Q: The target is a nuclear transport factor 2 family protein from Nocardia.

Target sequence: MHRAGFRRATATAFAALAVTAMTACGSDNSPDSTPTSTTTATSAATSAAAATAPTAEELQATLNGFVDPAKPTAEKEKLVAGGDKRVTNIDTMTKGLANYGTITFTVADIKTEGDQATGQVTITSPHGPAGPMPMTWQHSAAGWQLSDASACQILAMGMAPCQP

Starting minibinder: SELERMFRDMERLYRRNYHLNPLIQVLFYFYEDKYLELRDNGGLMSRREYRYQMRLYRRNYRYFRRLVRRSQ

The two are predicted to dock like this:
Amino acid sequence: MHRAGFRRATATAFAALAVTAMTACGSDNSPDSTPTSTTTATSAATSAAAATAPTAEELQATLNGFVDPAKPTAEKEKLVAGGDKRVTNIDTMTKGLANYGTITFTVADIKTEGDQATGQVTITSPHGPAGPMPMTWQHSAAGWQLSDASACQILAMGMAPCQP
Amino acid sequence: SELERMFRDMERLYRRNYHLNPLIQVLFYFYEDKYLELRDNGGLMSRREYRYQMRLYRRNYRYFRRLVRRSQ
């Protein structure tokens, strides 16, 4: 498998997590304090205003990660808005698709309005492409995440339908 | 056979609804692969294993019908 564009998946996916991993201060009482280097980690929450339009690569990564059999359920739930409410469905889908072969998504025709994005999604399986169909994403402090409605459509394909 | 009746019913439902939901197309092909496996290799299974696989396929068939109905 030959991928041109090596940069897309690895670099963008988790940049946001580093910003919120702030440690509380409080253990560094040393007066000599040079060691207070751990102090503080701090929270450089300088990232505030990043609300930029998503790239196709970012949106594809949410979808491809959501169906990736090698990705743990805990990591998949972070790809979806409200995914902590769908942990069991995600686990069931992962098991249900385990023997189907590779499923990937491509996203085109992205339209962004504020914290919402819509894209036209083609699903590729061992039988070839299907689609396109529209899917939606929401932006939050966690970055761009697949909407619950779009995640539930994929979960239904994975034999793990969302509860009404 | 029961297997062929279930698959042909899914195929009919797929053809009537294929253009409405690409995710149904993907799932149909997954169930077609399983149909072909059972059709072509079921005779190589023990009777107990074949009954188990048919029970699973019947469950999948009922799910597919529900999914198509909800997509209409």

A: Every structure here is computed rather than measured, as is every verdict on whether binding rises, falls or holds.

Q: The first step is Val26→Ile/Gln53→Met. On the binder's second helix, Val26 touches target Tyr100, Ile123 and Met157; Gln53, on the third, has no steady partner. Is the variant predicted to bind worse than the start?

A: No, they're comparable, so the start remains the running best. The binder shifts, and Ile26 meets target Ile123 and Ala130, while Met53 stays free. Apparently one set of nonpolar contacts replaces another.

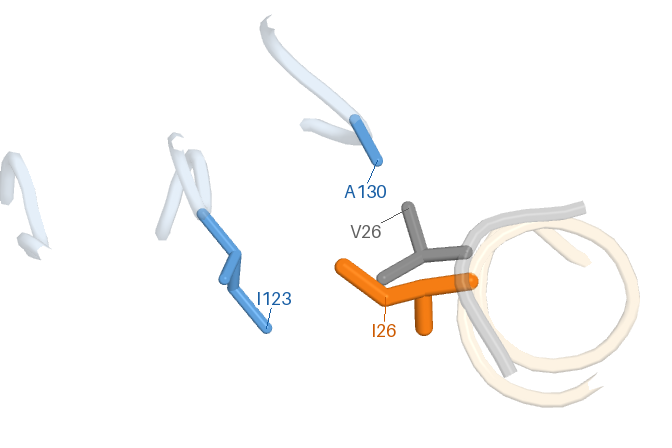
Val26→Ile near target Ile123 and Ala130, with the old binder overlaid on the new pose, the old side chain gray, the new orange and target residues blue. The close-ups each come from a single predicted structure, whose polar contacts are dashed; the description keeps to bonds found in a majority of the models.

Q: Does Asp33→His/Tyr63→Phe improve or worsen predicted binding? Asp33 hydrogen-bonds to target His127. Tyr63, on the third helix, bonds to the backbone of target Ala156 and touches Met159 and Pro161.

A: Neither; it looks neutral and isn't kept. Both bonds go as the binder moves, but His33 rests on target Tyr100, and Phe63 on Ala156 and Pro161. The ring contacts may compensate.

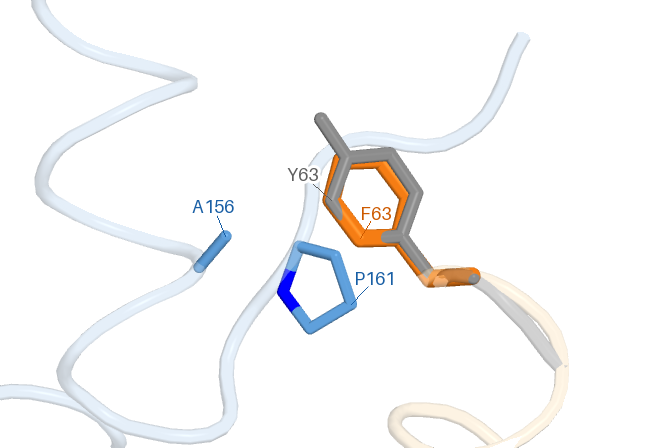
Tyr63→Phe beside target Ala156 and Pro161, with the old binder overlaid on the new pose.

Q: Predict which way Leu27→Tyr/Asp33→Phe shifts affinity. Leu27 grazes target Met157 and Met159, and Asp33 bonds to His127.

A: Neither way; affinity is likely unchanged, and the start stays. In a shifted pose, Tyr27 bonds to the backbone of target Gln153 and Phe33 meets Asn99 and Tyr100. Losses at binder Pro22 and Leu23 may cancel those gains.

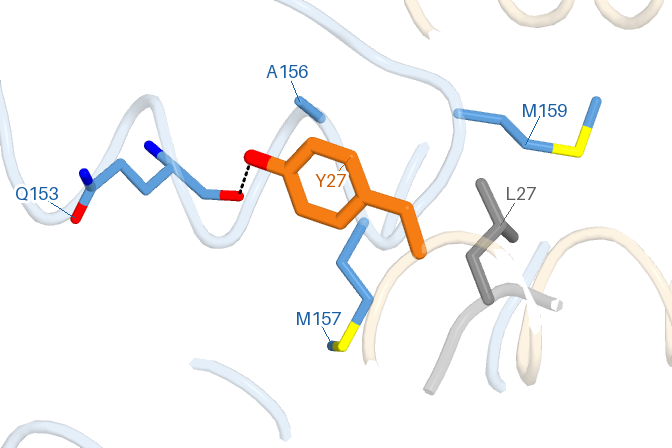
Leu27→Tyr among target Gln153, Ala156, Met157 and Met159.

Q: Is Val26→Ile/Lys34→Tyr expected to bind worse than the running best? Val26 touches target Tyr100, Ile123 and Met157, while Lys34 has no lasting contact.

A: No, better, and both substitutions carry forward. The binder adopts a different pose, with Ile26 against target Ile123 and Ala130. Tyr34 lies against target Gly96 and Met159 and hydrogen-bonds to the backbones of Gly96 and Met157. Ile26 brought no gain in the first step, which points to the tyrosine, though the two may cooperate.

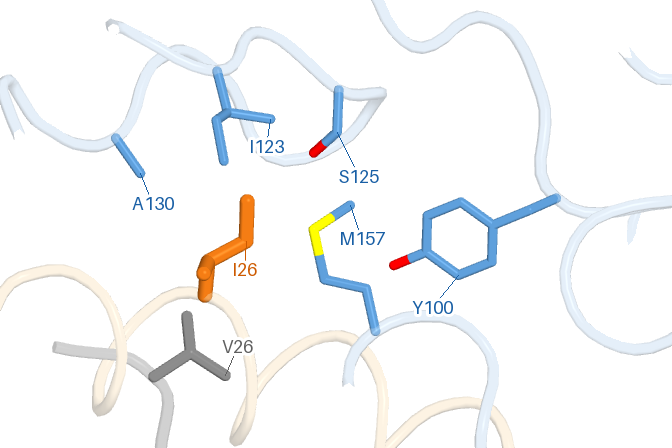
Val26→Ile with target Tyr100, Ile123, Ser125, Ala130 and Met157.

Q: Does Leu27→Phe/Leu56→Glu help or hurt in the predictions? Leu27 now sits against target Ala156 and Met157, and third-helix Leu56 against Thr92.

A: It hurts greatly and is dropped. Phe27 keeps the same partners, but Glu56 only brushes target Met159, and the shifted binder loses Tyr34's bond to target Gly96. Extra bulk at 27 or a charge replacing nonpolar contact at 56 could be responsible.

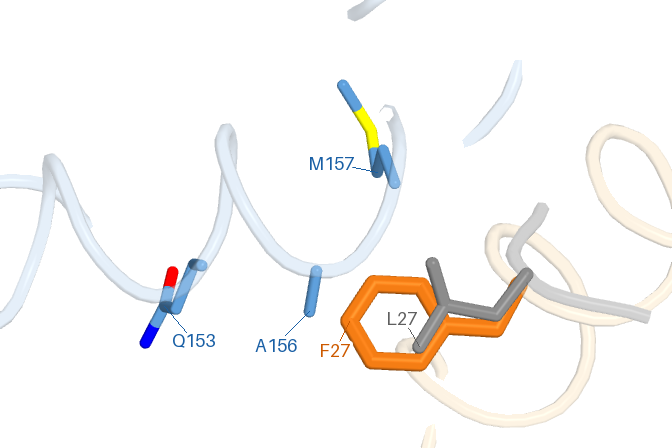
Leu27→Phe beside target Gln153, Ala156 and Met157.

Q: Where should Asp40→Gly/Leu44→Thr take affinity? Neither of these second-helix residues holds the target steadily.

A: Predicted affinity stays level, so the running best stands. The replacements make no steady contact either, which probably explains the tolerance.

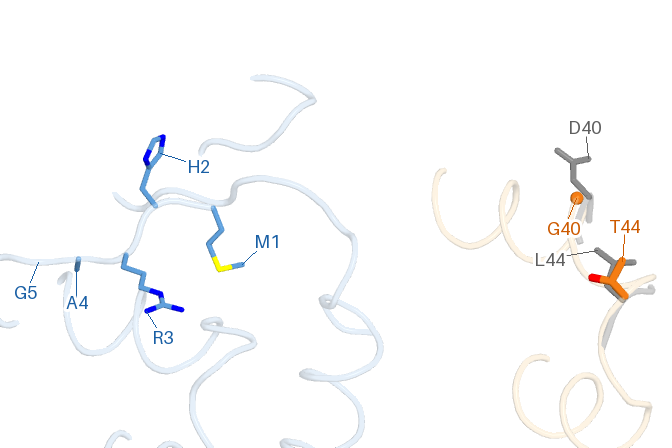
Asp40→Gly/Leu44→Thr near target residues Met1 through Gly5.

Q: Is Tyr29→Ile/Tyr52→Phe predicted to be worse? Tyr29 leans on target His127, and Tyr52 skims Thr92.

A: No, comparable, and it isn't kept. The binder shifts, Ile29 still reaches target His127, and Phe52 has no steady partner. The contact at 29 evidently needs no aromatic ring.

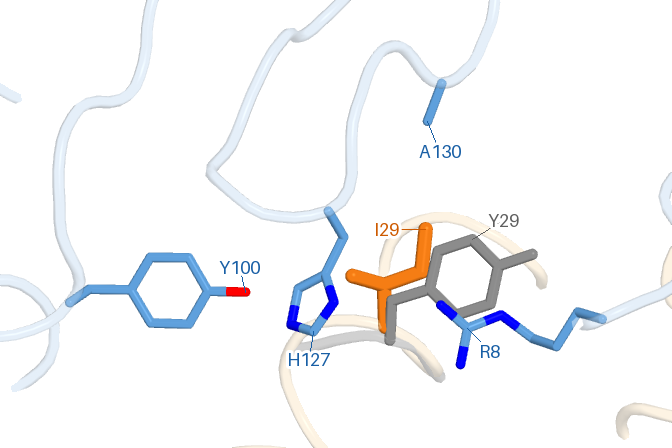
Tyr29→Ile with target Arg8, Tyr100, His127 and Ala130, the old binder overlaid on the new pose.

Q: Does Asp33→Ala/Leu44→Lys improve or worsen modelled binding? Asp33 now hydrogen-bonds to target Tyr100 and His127; Leu44 is free of the target.

A: It worsens it sharply and is discarded. Ala33 touches target Tyr100 but can make neither bond, and Lys44 finds no partner. The lost bonds are the likelier cause. Replacing Asp33 was tolerated earlier, but with larger side chains and before the pose changed.

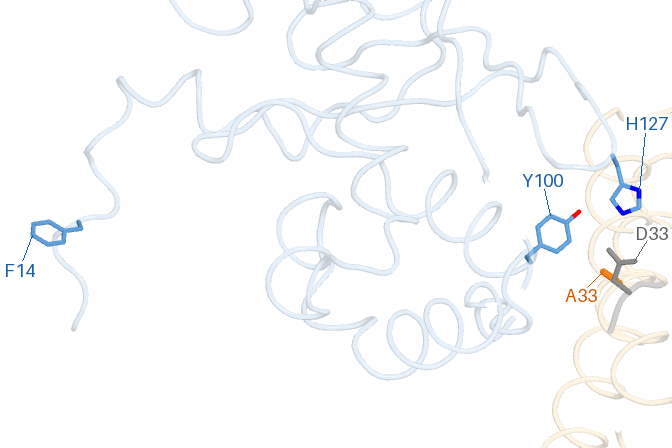
Asp33→Ala with target Phe14, Tyr100 and His127.

Q: Predict the effect of Leu36→Glu/Tyr57→Ile. Leu36 has no steady partner, and Tyr57 touches target Met159.

A: Affinity is likely unchanged, as is the running best. Neither new residue holds the target. In the shifted pose, binder Tyr31 and Tyr34 lose bonds to target Ala156 and Met157, while binder Asn60 gains one to Ala156, perhaps compensating in part.

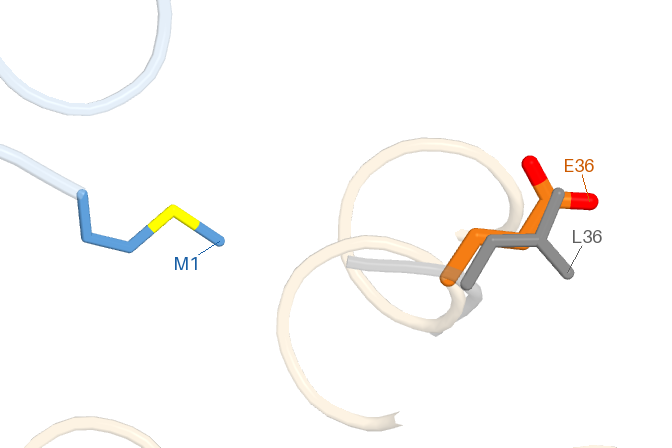
Leu36→Glu near target Met1.

Q: Is Arg39→Lys/Tyr63→Arg expected to bind worse? Arg39 lacks a steady contact, while Tyr63 now rests on target Ala156 and Pro161.

A: Yes, far worse, and it is dropped. No reliable placement of the binder emerges, so new contacts can't be read. A flexible, charged arginine plausibly suits that nonpolar patch less than a ring does.

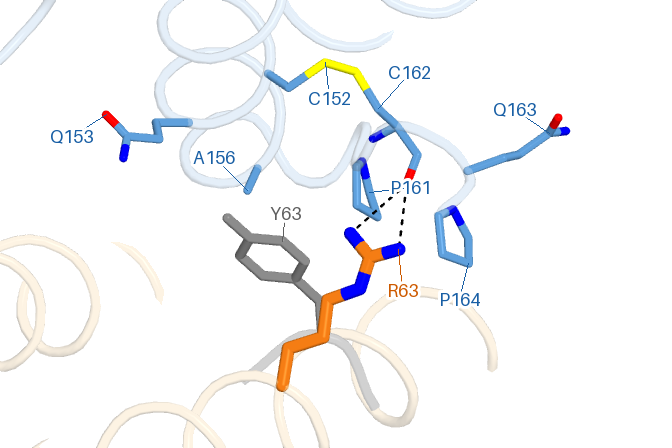
Tyr63→Arg near target Cys152, Gln153, Ala156 and Pro161 through Pro164.

Q: Does Tyr31→Phe/Tyr34→Leu raise or lower predicted binding? Tyr31 bonds to the backbone of target Ala156, and Tyr34 to those of Gly96 and Met157.

A: It lowers it greatly, and the tyrosines stay. Phe31 hardly reaches target Ala156, and Leu34 keeps only Met159. Neither has a hydroxyl to offer the target backbone, a likely cause, though their shares can't be separated.

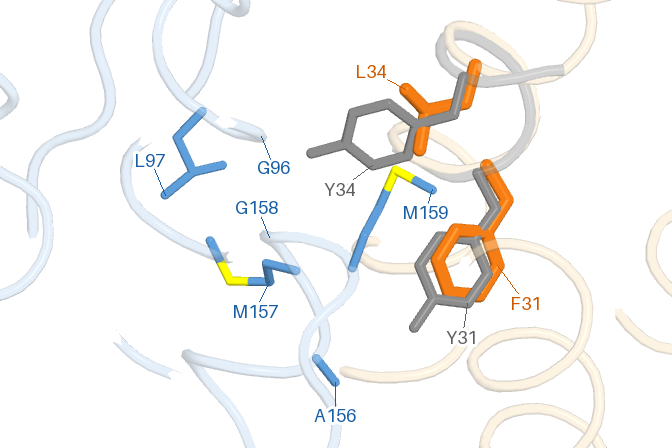
Tyr31→Phe/Tyr34→Leu with target Gly96, Leu97 and Ala156 through Met159.

Q: Which way should Leu23→Gln/Asp40→Glu move affinity? Leu23 touches target Gln153, and Asp40 has no steady partner.

A: Neither way in the prediction, so it isn't adopted. Gln23 keeps that contact and adds a bond to the same residue's backbone, while Glu40 stays free. An extra hydrogen bond may merely repay the cost of taking an amide out of water.

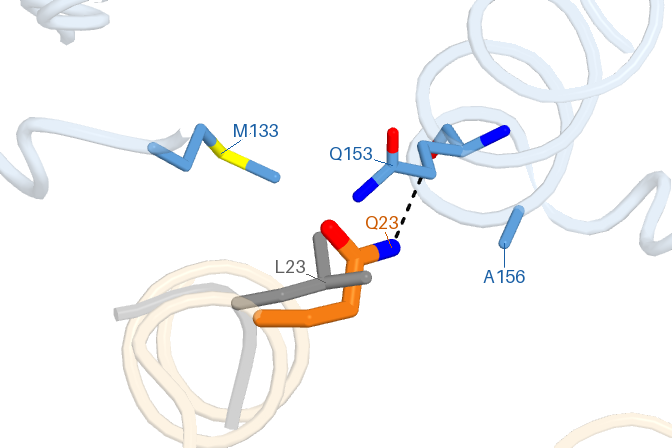
Leu23→Gln with target Met133, Gln153 and Ala156.

Q: Is Pro22→Tyr/Leu44→Gln predicted to be worse? Pro22 sits against Gly131 in a target loop; Leu44 holds nothing.

A: Yes, by a wide margin, and it is discarded. Tyr22 touches target Gly131 and Met133, Gln44 stays free, and binder Phe30 loses target Ser125 as the pose moves. A large ring may fit less well than compact proline, though the contacts don't settle it.

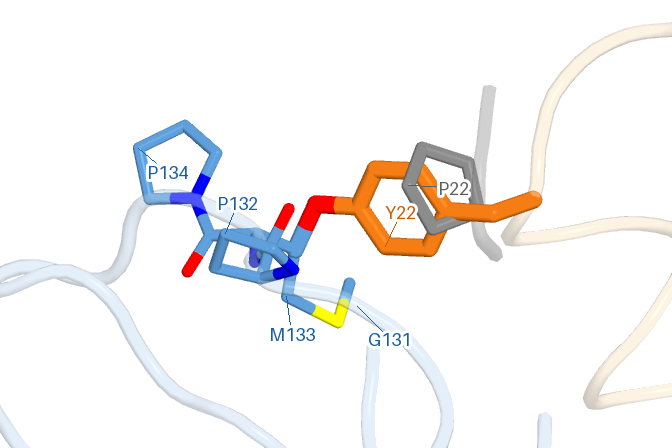
Pro22→Tyr beside target Gly131, Pro132, Met133 and Pro134.

Q: Does Tyr31→Phe/Tyr63→Met improve or worsen expected binding? Both tyrosines touch target Ala156, with Tyr31 bonded to its backbone and Tyr63 also reaching Pro161.

A: It worsens it severely and isn't kept. The binder has no dependable modelled position. Both sites also changed in earlier large losses, which suggests that the hydroxyl at 31, the ring at 63, or both matter.

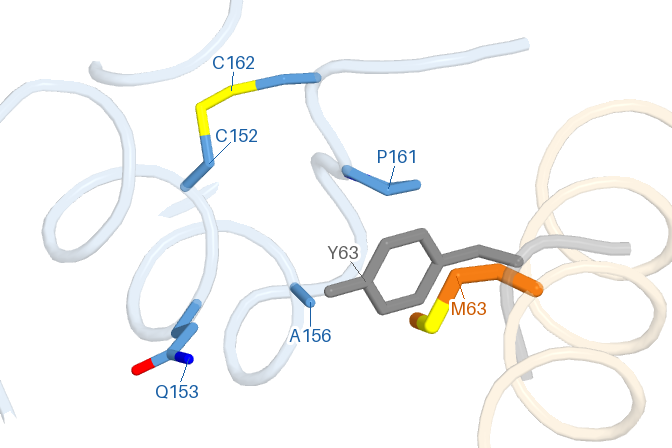
Tyr63→Met with target Cys152, Gln153, Ala156, Pro161 and Cys162.

Q: Predict the direction for Glu37→Tyr/Asp40→Phe. Glu37 brushes target Arg7, and Asp40 has no steady contact.

A: Downward; affinity likely drops, so the running best stands. Neither ring finds a partner, and the shifted binder loses Tyr34's bond to target Met157. That bond also went in a neutral step, so the contacts don't fully explain this.

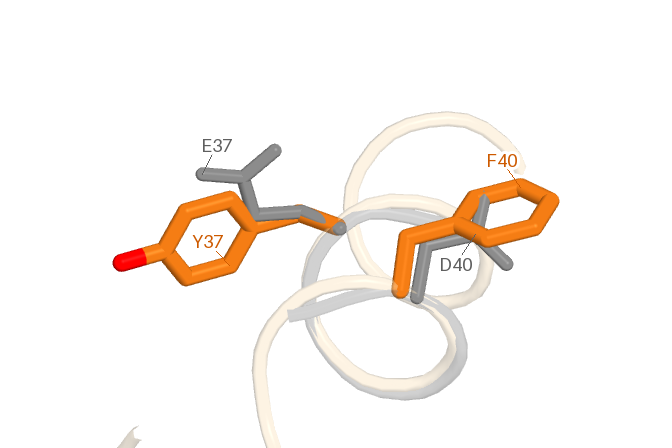
Glu37→Tyr/Asp40→Phe, with the old binder overlaid on the new pose and no target residue near enough to draw.

Q: Is Ile26→Val/Tyr34→Arg predicted to bind worse? Ile26 touches target Ile123 and Ala130, while Tyr34 bonds to Gly96 and Met157.

A: Yes, worse, and it is dropped. With the binder displaced, Val26 meets target Ile123 and Met157, and Arg34 only Met159. Like lysine and leucine here, arginine misses the backbone bonds, supporting a role for tyrosine, although the valine may contribute.

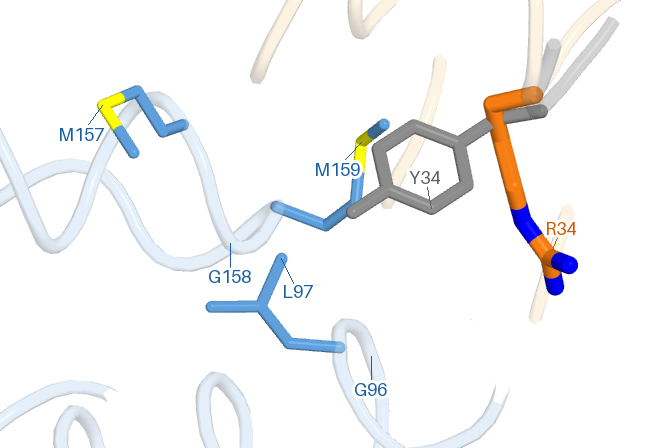
Tyr34→Arg with target Gly96, Leu97, Met157, Gly158 and Met159.

Q: Does Tyr29→Asp/Asn60→Ser improve or worsen predicted binding? Tyr29 touches target His127. Third-helix Asn60 bonds to the backbone of target Met159 and touches Pro161.

A: It improves it, and this becomes the running best. Asp29 adds a backbone hydrogen bond with target His127, while Ser60 just touches Met159. Binder Leu23, Ile26 and Leu56 gain target Met133, Met157 and Met159 respectively, though Tyr34 loses its bond to Gly96. Smaller side chains may let the helices seat better, but neither substitution can be credited alone.

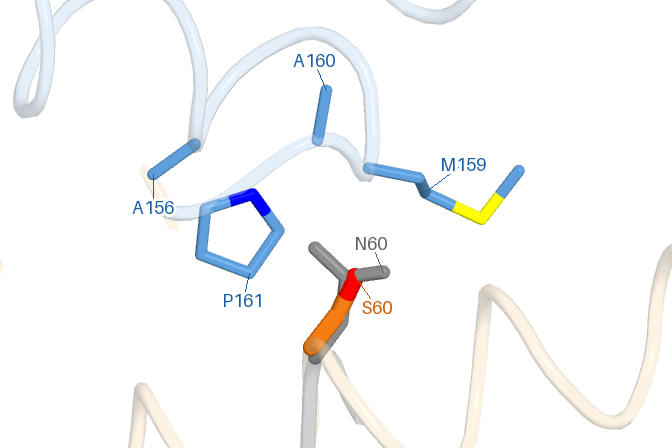
Asn60→Ser with target Ala156, Met159, Ala160 and Pro161.

Q: Which way should Ile26→Tyr/Arg66→Phe shift affinity? Ile26 touches target Ile123, Ala130 and Met157, and Arg66 touches Pro164.

A: Neither; predicted affinity holds, and the pair isn't kept. Tyr26 retains those partners, adds target Met133 and bonds to the backbones of Ile123, Ala130 and Gly131. Phe66 only grazes target Pro164. That loss might offset the gain, or the added contacts may be worth little.

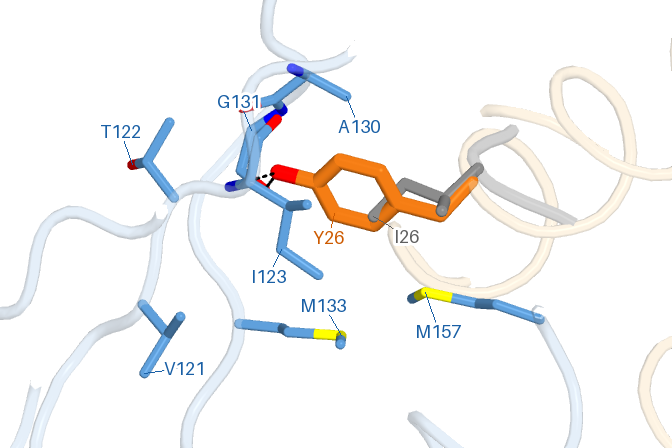
Ile26→Tyr with target Val121, Thr122, Ile123, Ala130, Gly131, Met133 and Met157.

Q: Is Glu37→Tyr/Asp40→Asn expected to be worse? Glu37 now skims target Arg3, and Asp40 touches His2.

A: No, comparable, and the running best stays. Neither replacement holds the target, and binder Tyr34 loses its bond to target Met157 as the pose shifts. Contacts with the target's N-terminus seem dispensable.

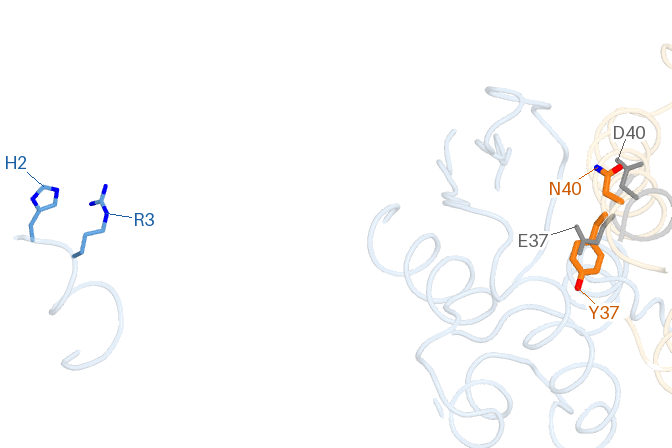
Glu37→Tyr/Asp40→Asn near target His2 and Arg3.

Q: Which design comes out best overall?

A: The one carrying Val26→Ile/Tyr29→Asp/Lys34→Tyr/Asn60→Ser, which is predicted to bind far better than the start, with a confidently modelled interface.

Its sequence: SELERMFRDMERLYRRNYHLNPLIQILFDFYEDYYLELRDNGGLMSRREYRYQMRLYRRSYRYFRRLVRRSQ

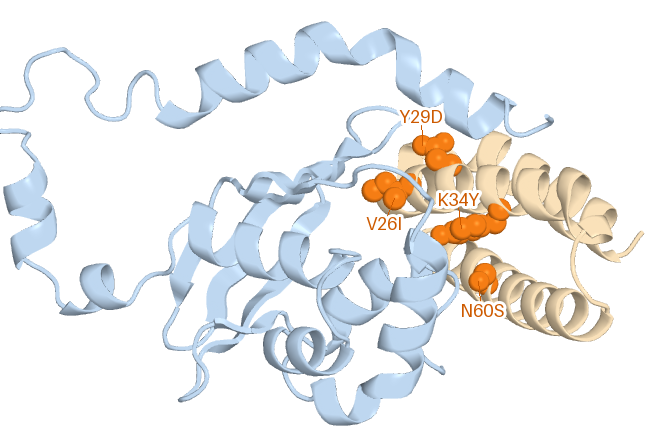
The final complex, with the target pale blue, the binder pale orange and side chains that differ from the start as orange spheres.

Q: What does this target want from a binder?

A: The predictions favor a nonpolar face on the second helix, edged with hydrogen bonds. Ile26 and Leu27 cover target Ile123, Ala130, Ala156 and Met157, while Phe30, never varied, sits among target Leu97, Tyr100, Ile103, Ser125 and Met157. Tyrosines at binder 31 and 34 reach the target backbone at Ala156 and Met157, and Asp33 bonds to target Tyr100 and His127.

They also favor an aromatic ring at binder 63 against target Ala156 and Pro161, compact proline at 22, leucine at 56, and the small pair Asp29 and Ser60. Position 23 accepts glutamine, 26 accepts tyrosine, and 36, 52 and 57 appear tolerant.

The changes to avoid are those that accompanied predicted losses: removing the hydroxyls at 31 and 34, alanine at 33, a flexible chain at 63, a bulky ring at 22, phenylalanine at 27 with a charge at 56, and rings at both 37 and 40. Substitutions always came in pairs, so each single-position preference remains an inference.